Substitutions in a nanobody against a Bacteroidales DUF2461 protein

A glutamate in a short link between helices marks the site studied here on a DUF2461 domain-containing protein from Bacteroidales. Other acidic residues and a small nonpolar patch surround it. All structures and binding outcomes described here were computed, and none was measured in an experiment.

Target sequence: MKSYSNISEILAFLSQLQANNNRPWFMQHKAQYDALRQAWEHDMERLIELMAQVDDQVCGLNVKNCVYRIYRDVRFSNDKSPYKNYFSGVLGKGGRHTKLSCYYVHFQPGNIILGGGIWCPDRPVLDKLRSLIDAEPDEFLKAVQPALDAGYQWDSDSLKRVPKGFDAAHPMARFLKMKEYLLLKRCPASYLDVDDWVARVAASLPVLKPMHDFLNYVFDDD

Starting nanobody: QVQLVESGGGLVRPGGSLRLSCAASGSISRFSAMGWYRQAPGKQRELVARIYALGVKRYADSVKGRFTISRDNAKNAVYLQMNSLKPEDTAVYYCNARDSYDRSKDYWGQGTQVTVSS

Here is the predicted structure of the unmutated complex.
Amino acid sequence: MKSYSNISEILAFLSQLQANNNRPWFMQHKAQYDALRQAWEHDMERLIELMAQVDDQVCGLNVKNCVYRIYRDVRFSNDKSPYKNYFSGVLGKGGRHTKLSCYYVHFQPGNIILGGGIWCPDRPVLDKLRSLIDAEPDEFLKAVQPALDAGYQWDSDSLKRVPKGFDAAHPMARFLKMKEYLLLKRCPASYLDVDDWVARVAASLPVLKPMHDFLNYVFDDD
Amino acid sequence: QVQLVESGGGLVRPGGSLRLSCAASGSISRFSAMGWYRQAPGKQRELVARIYALGVKRYADSVKGRFTISRDNAKNAVYLQMNSLKPEDTAVYYCNARDSYDRSKDYWGQGTQVTVSS
Repeated sequence: MKSYSNISEILAFLSQLQANNNRPWFMQHKAQYDALRQAWEHDMERLIELMAQVDDQVCGLNVKNCVYRIYRDVRFSNDKSPYKNYFSGVLGKGGRHTKLSCYYVHFQPGNIILGGGIWCPDRPVLDKLRSLIDAEPDEFLKAVQPALDAGYQWDSDSLKRVPKGFDAAHPMARFLKMKEYLLLKRCPASYLDVDDWVARVAASLPVLKPMHDFLNYVFDDD
Repeated sequence: QVQLVESGGGLVRPGGSLRLSCAASGSISRFSAMGWYRQAPGKQRELVARIYALGVKRYADSVKGRFTISRDNAKNAVYLQMNSLKPEDTAVYYCNARDSYDRSKDYWGQGTQVTVSS
């Protein structure tokens, strides 16, 4: 099977967009953007379908609720460039606004990221995550090991000291200090320069599922 | 030392309910988790439900929606409400608690028999 979108063409366009990041240039190249975006979103629909076969949280997702728009929110930035230089999306229950540990893809020139986890949980959720890791250290380590073996790496903001209520010498201190639980894999552009990049991504992301299953216990109610 | 004492097992018809109780010696701060495992004849012991701090809970897929675990911190006790019981739920149910200071150390009760039969 062959992907509809060509990642090299998307990355080349995004490089040009970054170098010419203004509305007149974007509107002049709108037809090219629309074609690349439409092909990419079609492939993201297929990625959703493949991932739904291995993770129920992905079932029935609408691609438009999973992908981020090209427009930047510049209200609080010194950089007023109106457009992102990346395509990205979240595969999680309820789409990109999900609170669960879920999957993330990010296609940017020089910065291809596959990954997932729980990004910036609020304090009550973070406290529950820490209590679960404290109580089940071996299961946590087992749950994250497949992703680590596959080249995913922790990319989590962390406290300098263990949170109040835990011993500084706690064997899980590294993870209790984390303010979020993110495993990310940075890939060279050549990784997705294949006939079917969707299949390759769908083969990689499921190693994150054991981590999602473990962390998502904090959202299970009776 | 630490002792766990289960109660509430018995014989019940399919579709019936039972409530298991487990009382533990020691303070509530001694255990980071409490819960229930079960073992049917010829099978390995399997997790049924665990409860952690802050109300975090785990359930086996086979019991989700039918069983509810709860903890009474004042009584240092854990309970398992078992509804819509099936013959497959027939097993010895063991109370389990995990040490707060040594996460490799678990404590086990003697077990209580649950039999679901017509």

Residues are numbered sequentially along each chain, without an antibody numbering scheme. In the starting model, that glutamate, target E136, formed salt bridges with binder R50, R58 and R98 and a hydrogen bond with binder Y52. The nanobody's CDR2 loop also reached target K128, Y217 and D222, while CDR3 lay near target D134 and P137. Every substitution was made in the binder, and each mutant was built on the running best and compared with it.

1. Y52W+A53V changed neighboring CDR2 residues. Y52 had rested against target L132, A135 and E136 and hydrogen-bonded to E136, while A53 had grazed target S131. The mutant was a far poorer predicted binder and was dropped. It could not be placed reliably on the target. The larger side chains may have crowded the interface, but their effects could not be separated.

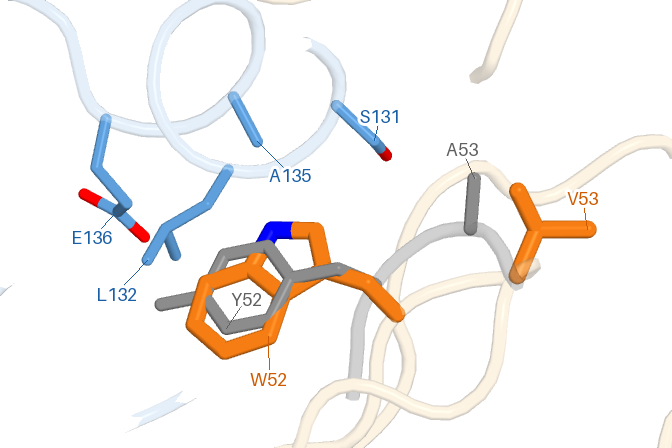
Y52W+A53V is shown near target S131, L132, A135 and E136, with old side chains gray, new ones orange and target residues blue. These views use one predicted model apiece and draw its polar contacts as dashes; a bond that most other predictions lack is treated as absent in the text.

2. D102S removed a negative charge from a CDR3 position that had no lasting contact with the target. This gave a better predicted binder, which became the running best. The serine made no lasting contact either. Binder V56 gained packing against target Y217, and binder R103 lost its hold on target D134. These contacts did not clearly explain the gain, though less repulsion from the acidic surface is plausible.

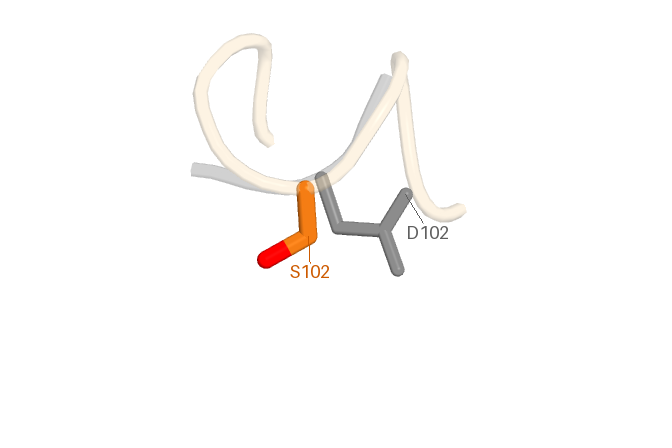
D102S is shown with no target residue near enough to be drawn.

3. S32H+R58E+S104D altered all three CDRs. S32 had lain against target A135, R58 had formed salt bridges with target E136 and E139 and leaned on Y217, and S104 had brushed target P137. A far poorer predicted binder resulted, and it was discarded. No dependable complex emerged. Reversing the charge at position 58 beside target glutamates was a likely cause, although the other substitutions may have contributed.

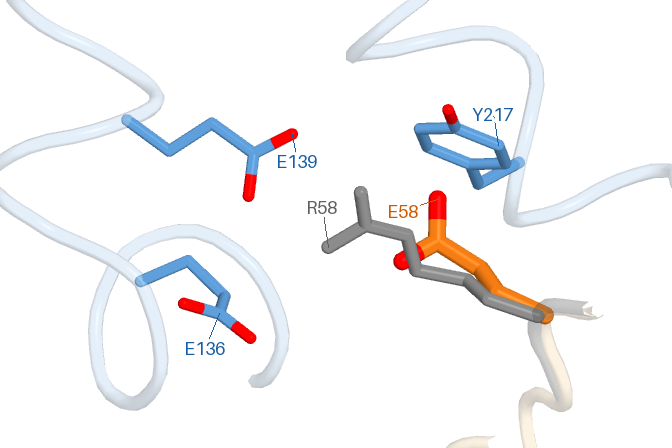
R58E is shown near target E136, E139 and Y217, with the mutant laid onto the earlier design's pose.

4. In S32E+V56F+R98N, the outgoing S32 had touched target A135, and V56 had touched target K128, Y217 and V218. R98 had bonded to the target's A135 backbone and paired with E136. The mutant was a poorer predicted binder and was not kept. The nanobody shifted, and its Y59 lost a hydrogen bond to target D222. F56 met target K128, L132 and V218, E32 bonded to target S131 but sat near the like-charged D134, and N98 hardly reached A135. Repulsion and the lost salt bridge may both have mattered.

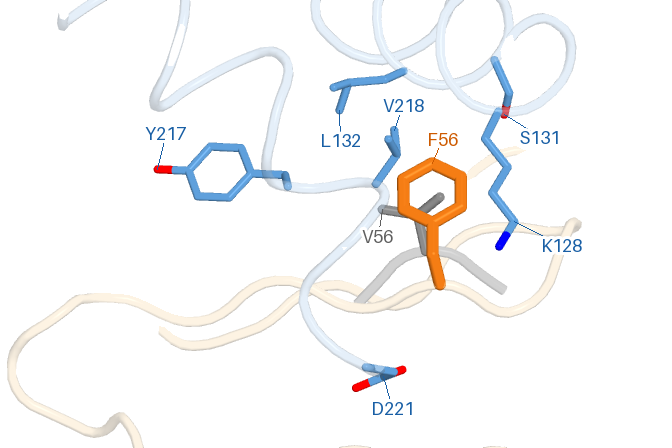
V56F is shown with target K128, L132, Y217 and V218 among its neighbors.

5. S32A+A53Q+V56T replaced S32, which lay on target A135, A53, which had no persistent contact, and V56, which lay on target K128, Y217 and V218. As a better predicted binder, this mutant became the running best. A32 stayed on A135, Q53 skimmed target S131, and T56 retained only Y217. The contacts offered no clear reason for the improvement.

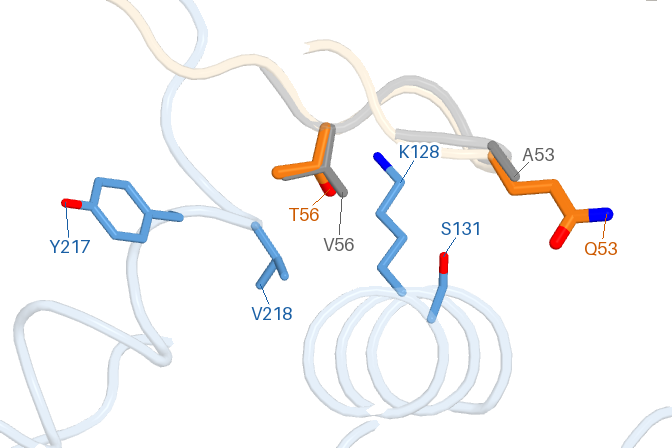
V56T and A53Q are shown beside target K128, S131, Y217 and V218.

6. L54P+K57G+R58S fell entirely within CDR2. L54 had covered target D127, K128 and S131, and K57 had only glancing contact with target Y217, D220 and D222. R58 had paired with target E136 and E139 and both packed against and hydrogen-bonded to Y217. The combination was a far poorer predicted binder and was set aside. Its position on the target was uncertain. Losing the arginine probably hurt, and proline and glycine could also have changed the loop's shape.

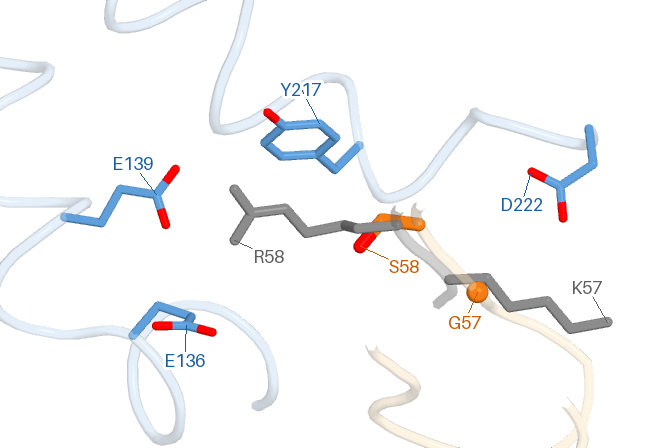
R58S and K57G are overlaid on the earlier design's pose, near target E136, E139, Y217 and D222.

7. Y52H exchanged only the tyrosine that lay across target L132, A135 and E136 and bonded to E136. Histidine made a poorer predicted binder, so tyrosine stayed. H52 preserved those contacts, but the binder's arginines rearranged: R98 lost its salt bridge to E136, and R50 replaced R58 as the partner of target E139. The larger tyrosine ring may have helped organize this charged network.

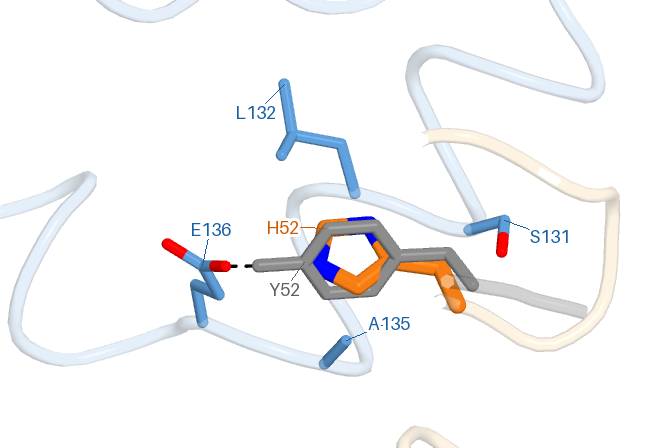
Y52H is shown against target S131, L132, A135 and E136.

8. R103L replaced a CDR3 arginine that, in the running best, touched target P137 and formed a salt bridge with target D138. The mutant was about as good a predicted binder, and R103 was retained. Leucine had no consistent target contact, which suggested that this salt bridge added little, as is common for ion pairs exposed to water.

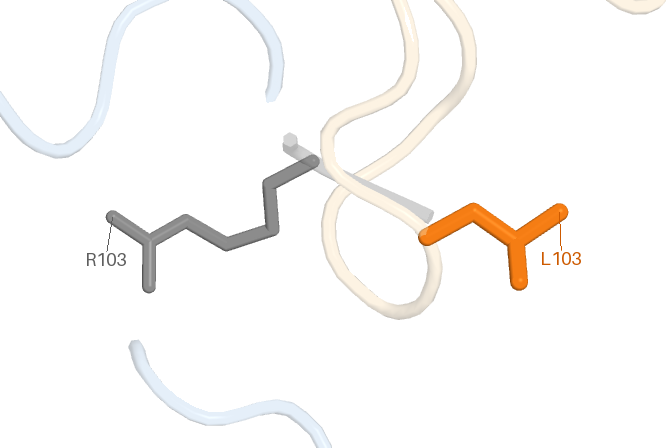
R103L is shown with the old binder laid onto the new pose and no target residue close enough to draw.

9. R98I replaced the CDR3 arginine that hydrogen-bonded to the backbone of target A135 and paired with target E136. The result was a poorer predicted binder, leaving the running best unchanged. Isoleucine made only faint contact with A135. A short nonpolar side chain can supply neither interaction, which probably accounted for the decline.

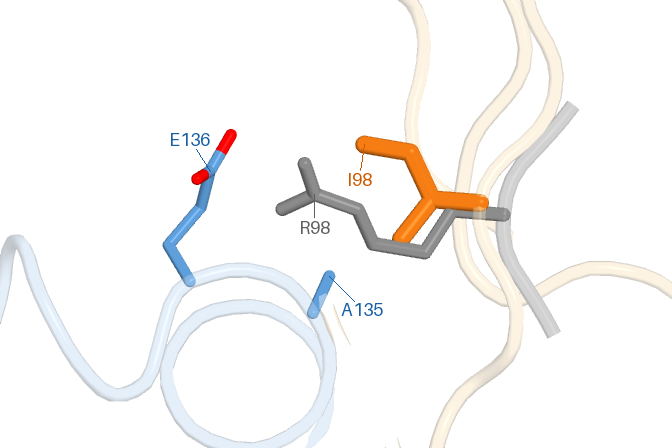
R98I is shown next to target A135 and E136.

10. R30T+L54A changed R30 in CDR1, which had no regular target partner, and L54, which rested on target D127, K128 and S131. This pair produced a better predicted binder and was carried forward. A54 still touched K128, backbone hydrogen bonds now linked binder positions 53 and 54 to S131, and binder S102 reached target H170. The smaller alanine may have let CDR2 settle closer, though its effect was not separated from that of R30T.

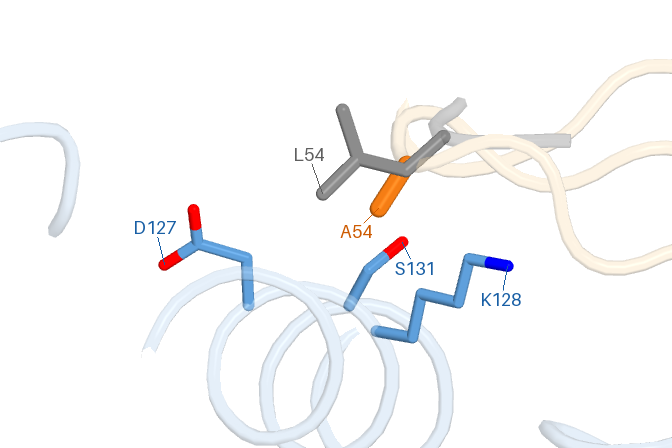
L54A is shown alongside target D127, K128 and S131.

11. Y52T put a small polar residue in place of the ring that covered target L132, A135 and E136 and bonded to E136. It was a poorer predicted binder and was dropped. T52 touched L132 and A135 and bonded to target S131, but no longer reached E136, and binder Q53 lost its own bond to S131. As with histidine, binder R58 and R98 lost salt bridges to target E139 and E136, respectively, while binder R50 picked up E139. This again suggested that tyrosine supported the surrounding network.

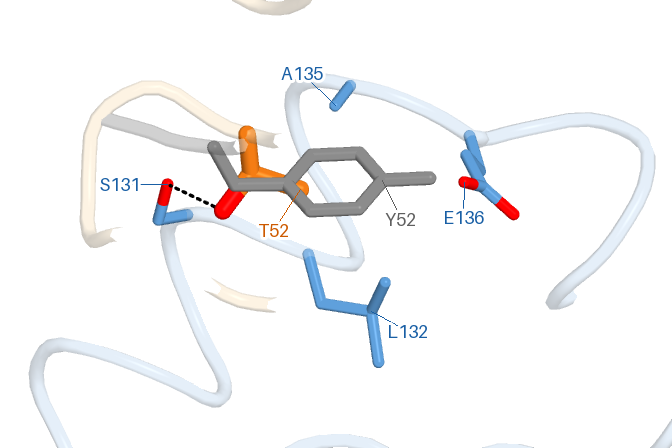
Y52T is shown with target S131, L132, A135 and E136.

12. Y101S replaced a CDR3 tyrosine that had packed against target P137, H170, P171 and M172 while its backbone bonded to target D134. The mutant was a better predicted binder and took over as the running best. S101 kept the P137 contact and hydrogen-bonded to H170 and to both the side chain and backbone of D134. Binder S102 also gained a bond to target D167. Removing the ring apparently allowed a close polar fit that outweighed the lost packing.

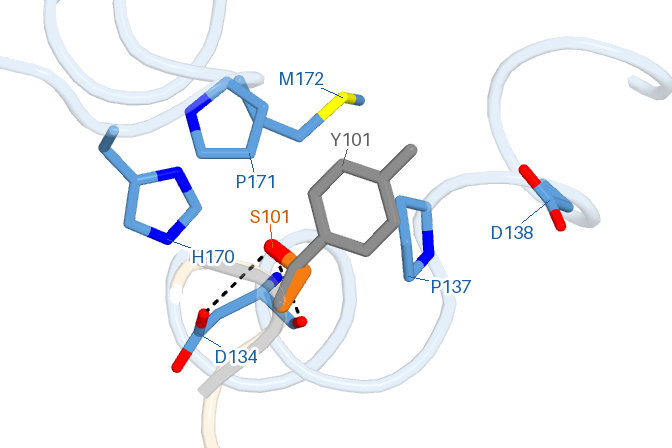
Y101S is shown among target D134, P137, D138, H170, P171 and M172.

13. Y52A+A54F+R58A redistributed bulk within CDR2. Y52 had contacted target L132, A135 and E136, A54 had met target K128 and S131, and R58 had engaged target E136, E139 and Y217. This was a far poorer predicted binder, and it went no further. No bound arrangement could be trusted. Stripping away partners of E136 was a plausible cause, and phenylalanine may also have obstructed the approach to S131.

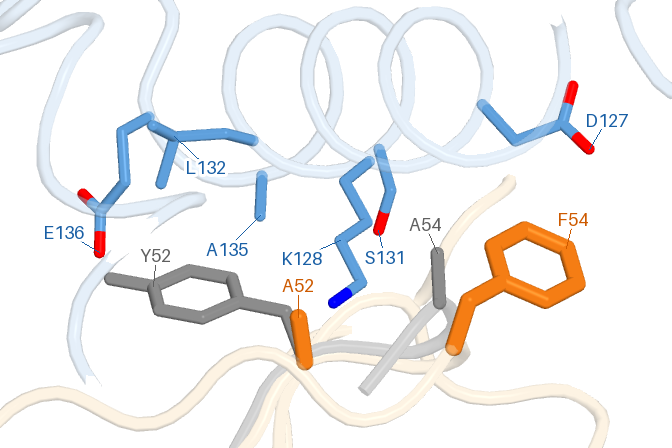
A54F and Y52A are overlaid on the earlier design's pose, beside target D127, K128, S131, L132, A135 and E136.

14. T56V+S101Y restored two starting residues. T56 had lain against target Y217 and V218, and S101 had bonded to target D134 and H170 and touched P137. The reversions made a far poorer predicted binder and were not adopted. V56 contacted target K128 and V218, while Y101 touched only H170. Hydrogen bonds from binder A54, R58 and S102 to target S131, Y217 and D167, respectively, also disappeared. The earlier single substitution implicated position 101, but valine may have added to the loss.

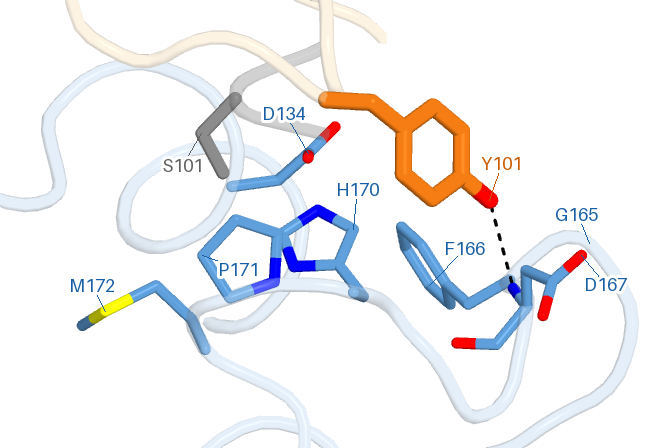
S101Y is shown with nearby target residues including D134, D167, H170, P171 and M172.

15. Y52L+S102P changed Y52, seated on target L132, A135 and E136, and S102, which bonded to target D167 and touched H170. The running best stayed in place, because the mutant was a far poorer predicted binder. It found no well-defined placement. Leucine lacks the hydroxyl that served E136, and proline could have distorted CDR3, so either might have been responsible.

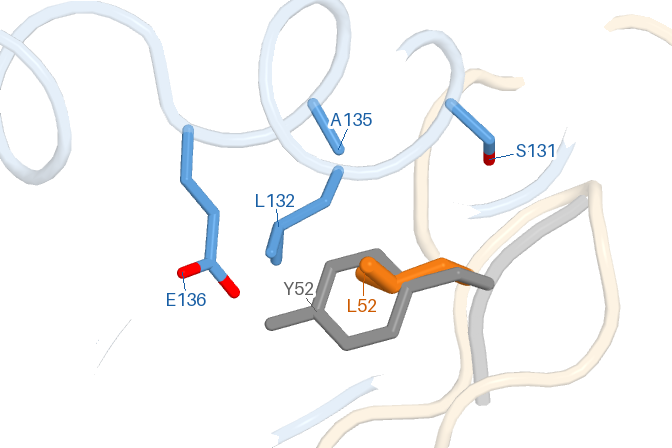
Y52L is shown near target S131, L132, A135 and E136.

16. K57M+R58M+S102T removed positive charge from CDR2 and added a methyl group in CDR3. K57 had paired with target D222, R58 had engaged target E136, E139 and Y217, and S102 had contacted target D167 and H170. The mutant proved a far poorer predicted binder and was discarded. M57 made only marginal contacts, M58 kept just the packing on Y217, and T102 moved to target P171. Binder S100 lost its bond to H170, and binder S101 lost part of its bonding to target D134. Both the missing salt bridges and a loosened CDR3 probably contributed.

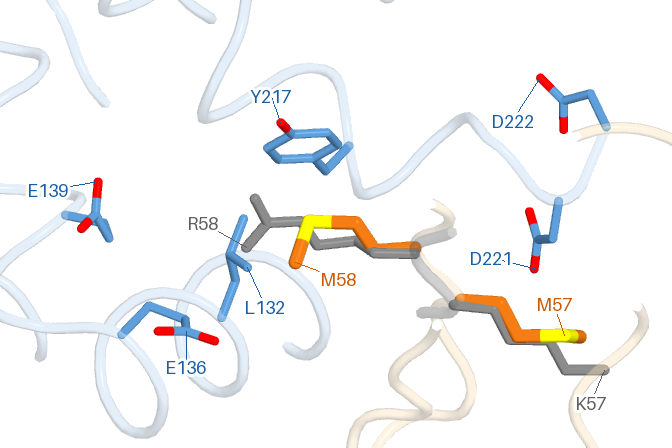
R58M and K57M are shown with target L132, E136, E139, Y217, D221 and D222.

The best design overall was mutant 12, carrying R30T+S32A+A53Q+L54A+V56T+Y101S+D102S. It was a far better predicted binder than the starting nanobody, and its interface was modelled with confidence.

Final nanobody: QVQLVESGGGLVRPGGSLRLSCAASGSISTFAAMGWYRQAPGKQRELVARIYQAGTKRYADSVKGRFTISRDNAKNAVYLQMNSLKPEDTAVYYCNARDSSSRSKDYWGQGTQVTVSS

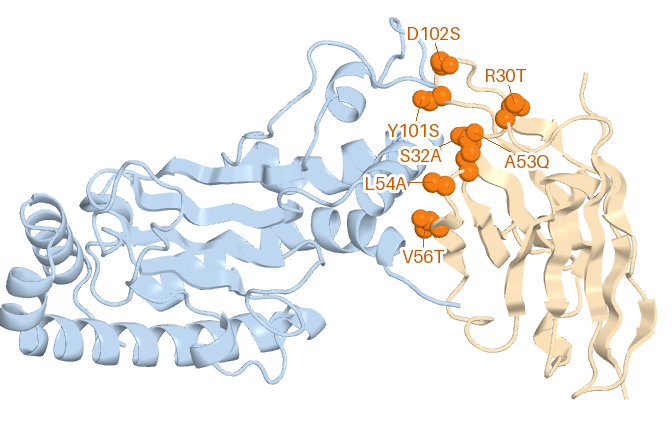
The final complex is shown with the target pale blue, the binder pale orange and the side chains that differ from the start as orange spheres.

For this target, the predictions favored a binder that surrounds target E136 with a tyrosine at position 52 and arginines at 50, 58 and 98. Single substitutions supported Y52 and R98, whereas R58 changed only in combinations and R50 was never varied. Binder K57 and Y59 extended the modelled interface to target D222, while the charge at 103 appeared dispensable.

Around that core, the predictions favored small side chains: serines at binder 101 and 102 to hydrogen-bond with target D134, H170 and D167, and, on evidence from combined substitutions, alanines at 32 and 54 and threonine at 56. They argued against replacing Y52, removing positive charge at 58 or 98, adding acidic residues near this acidic surface, and placing a bulky ring at 101.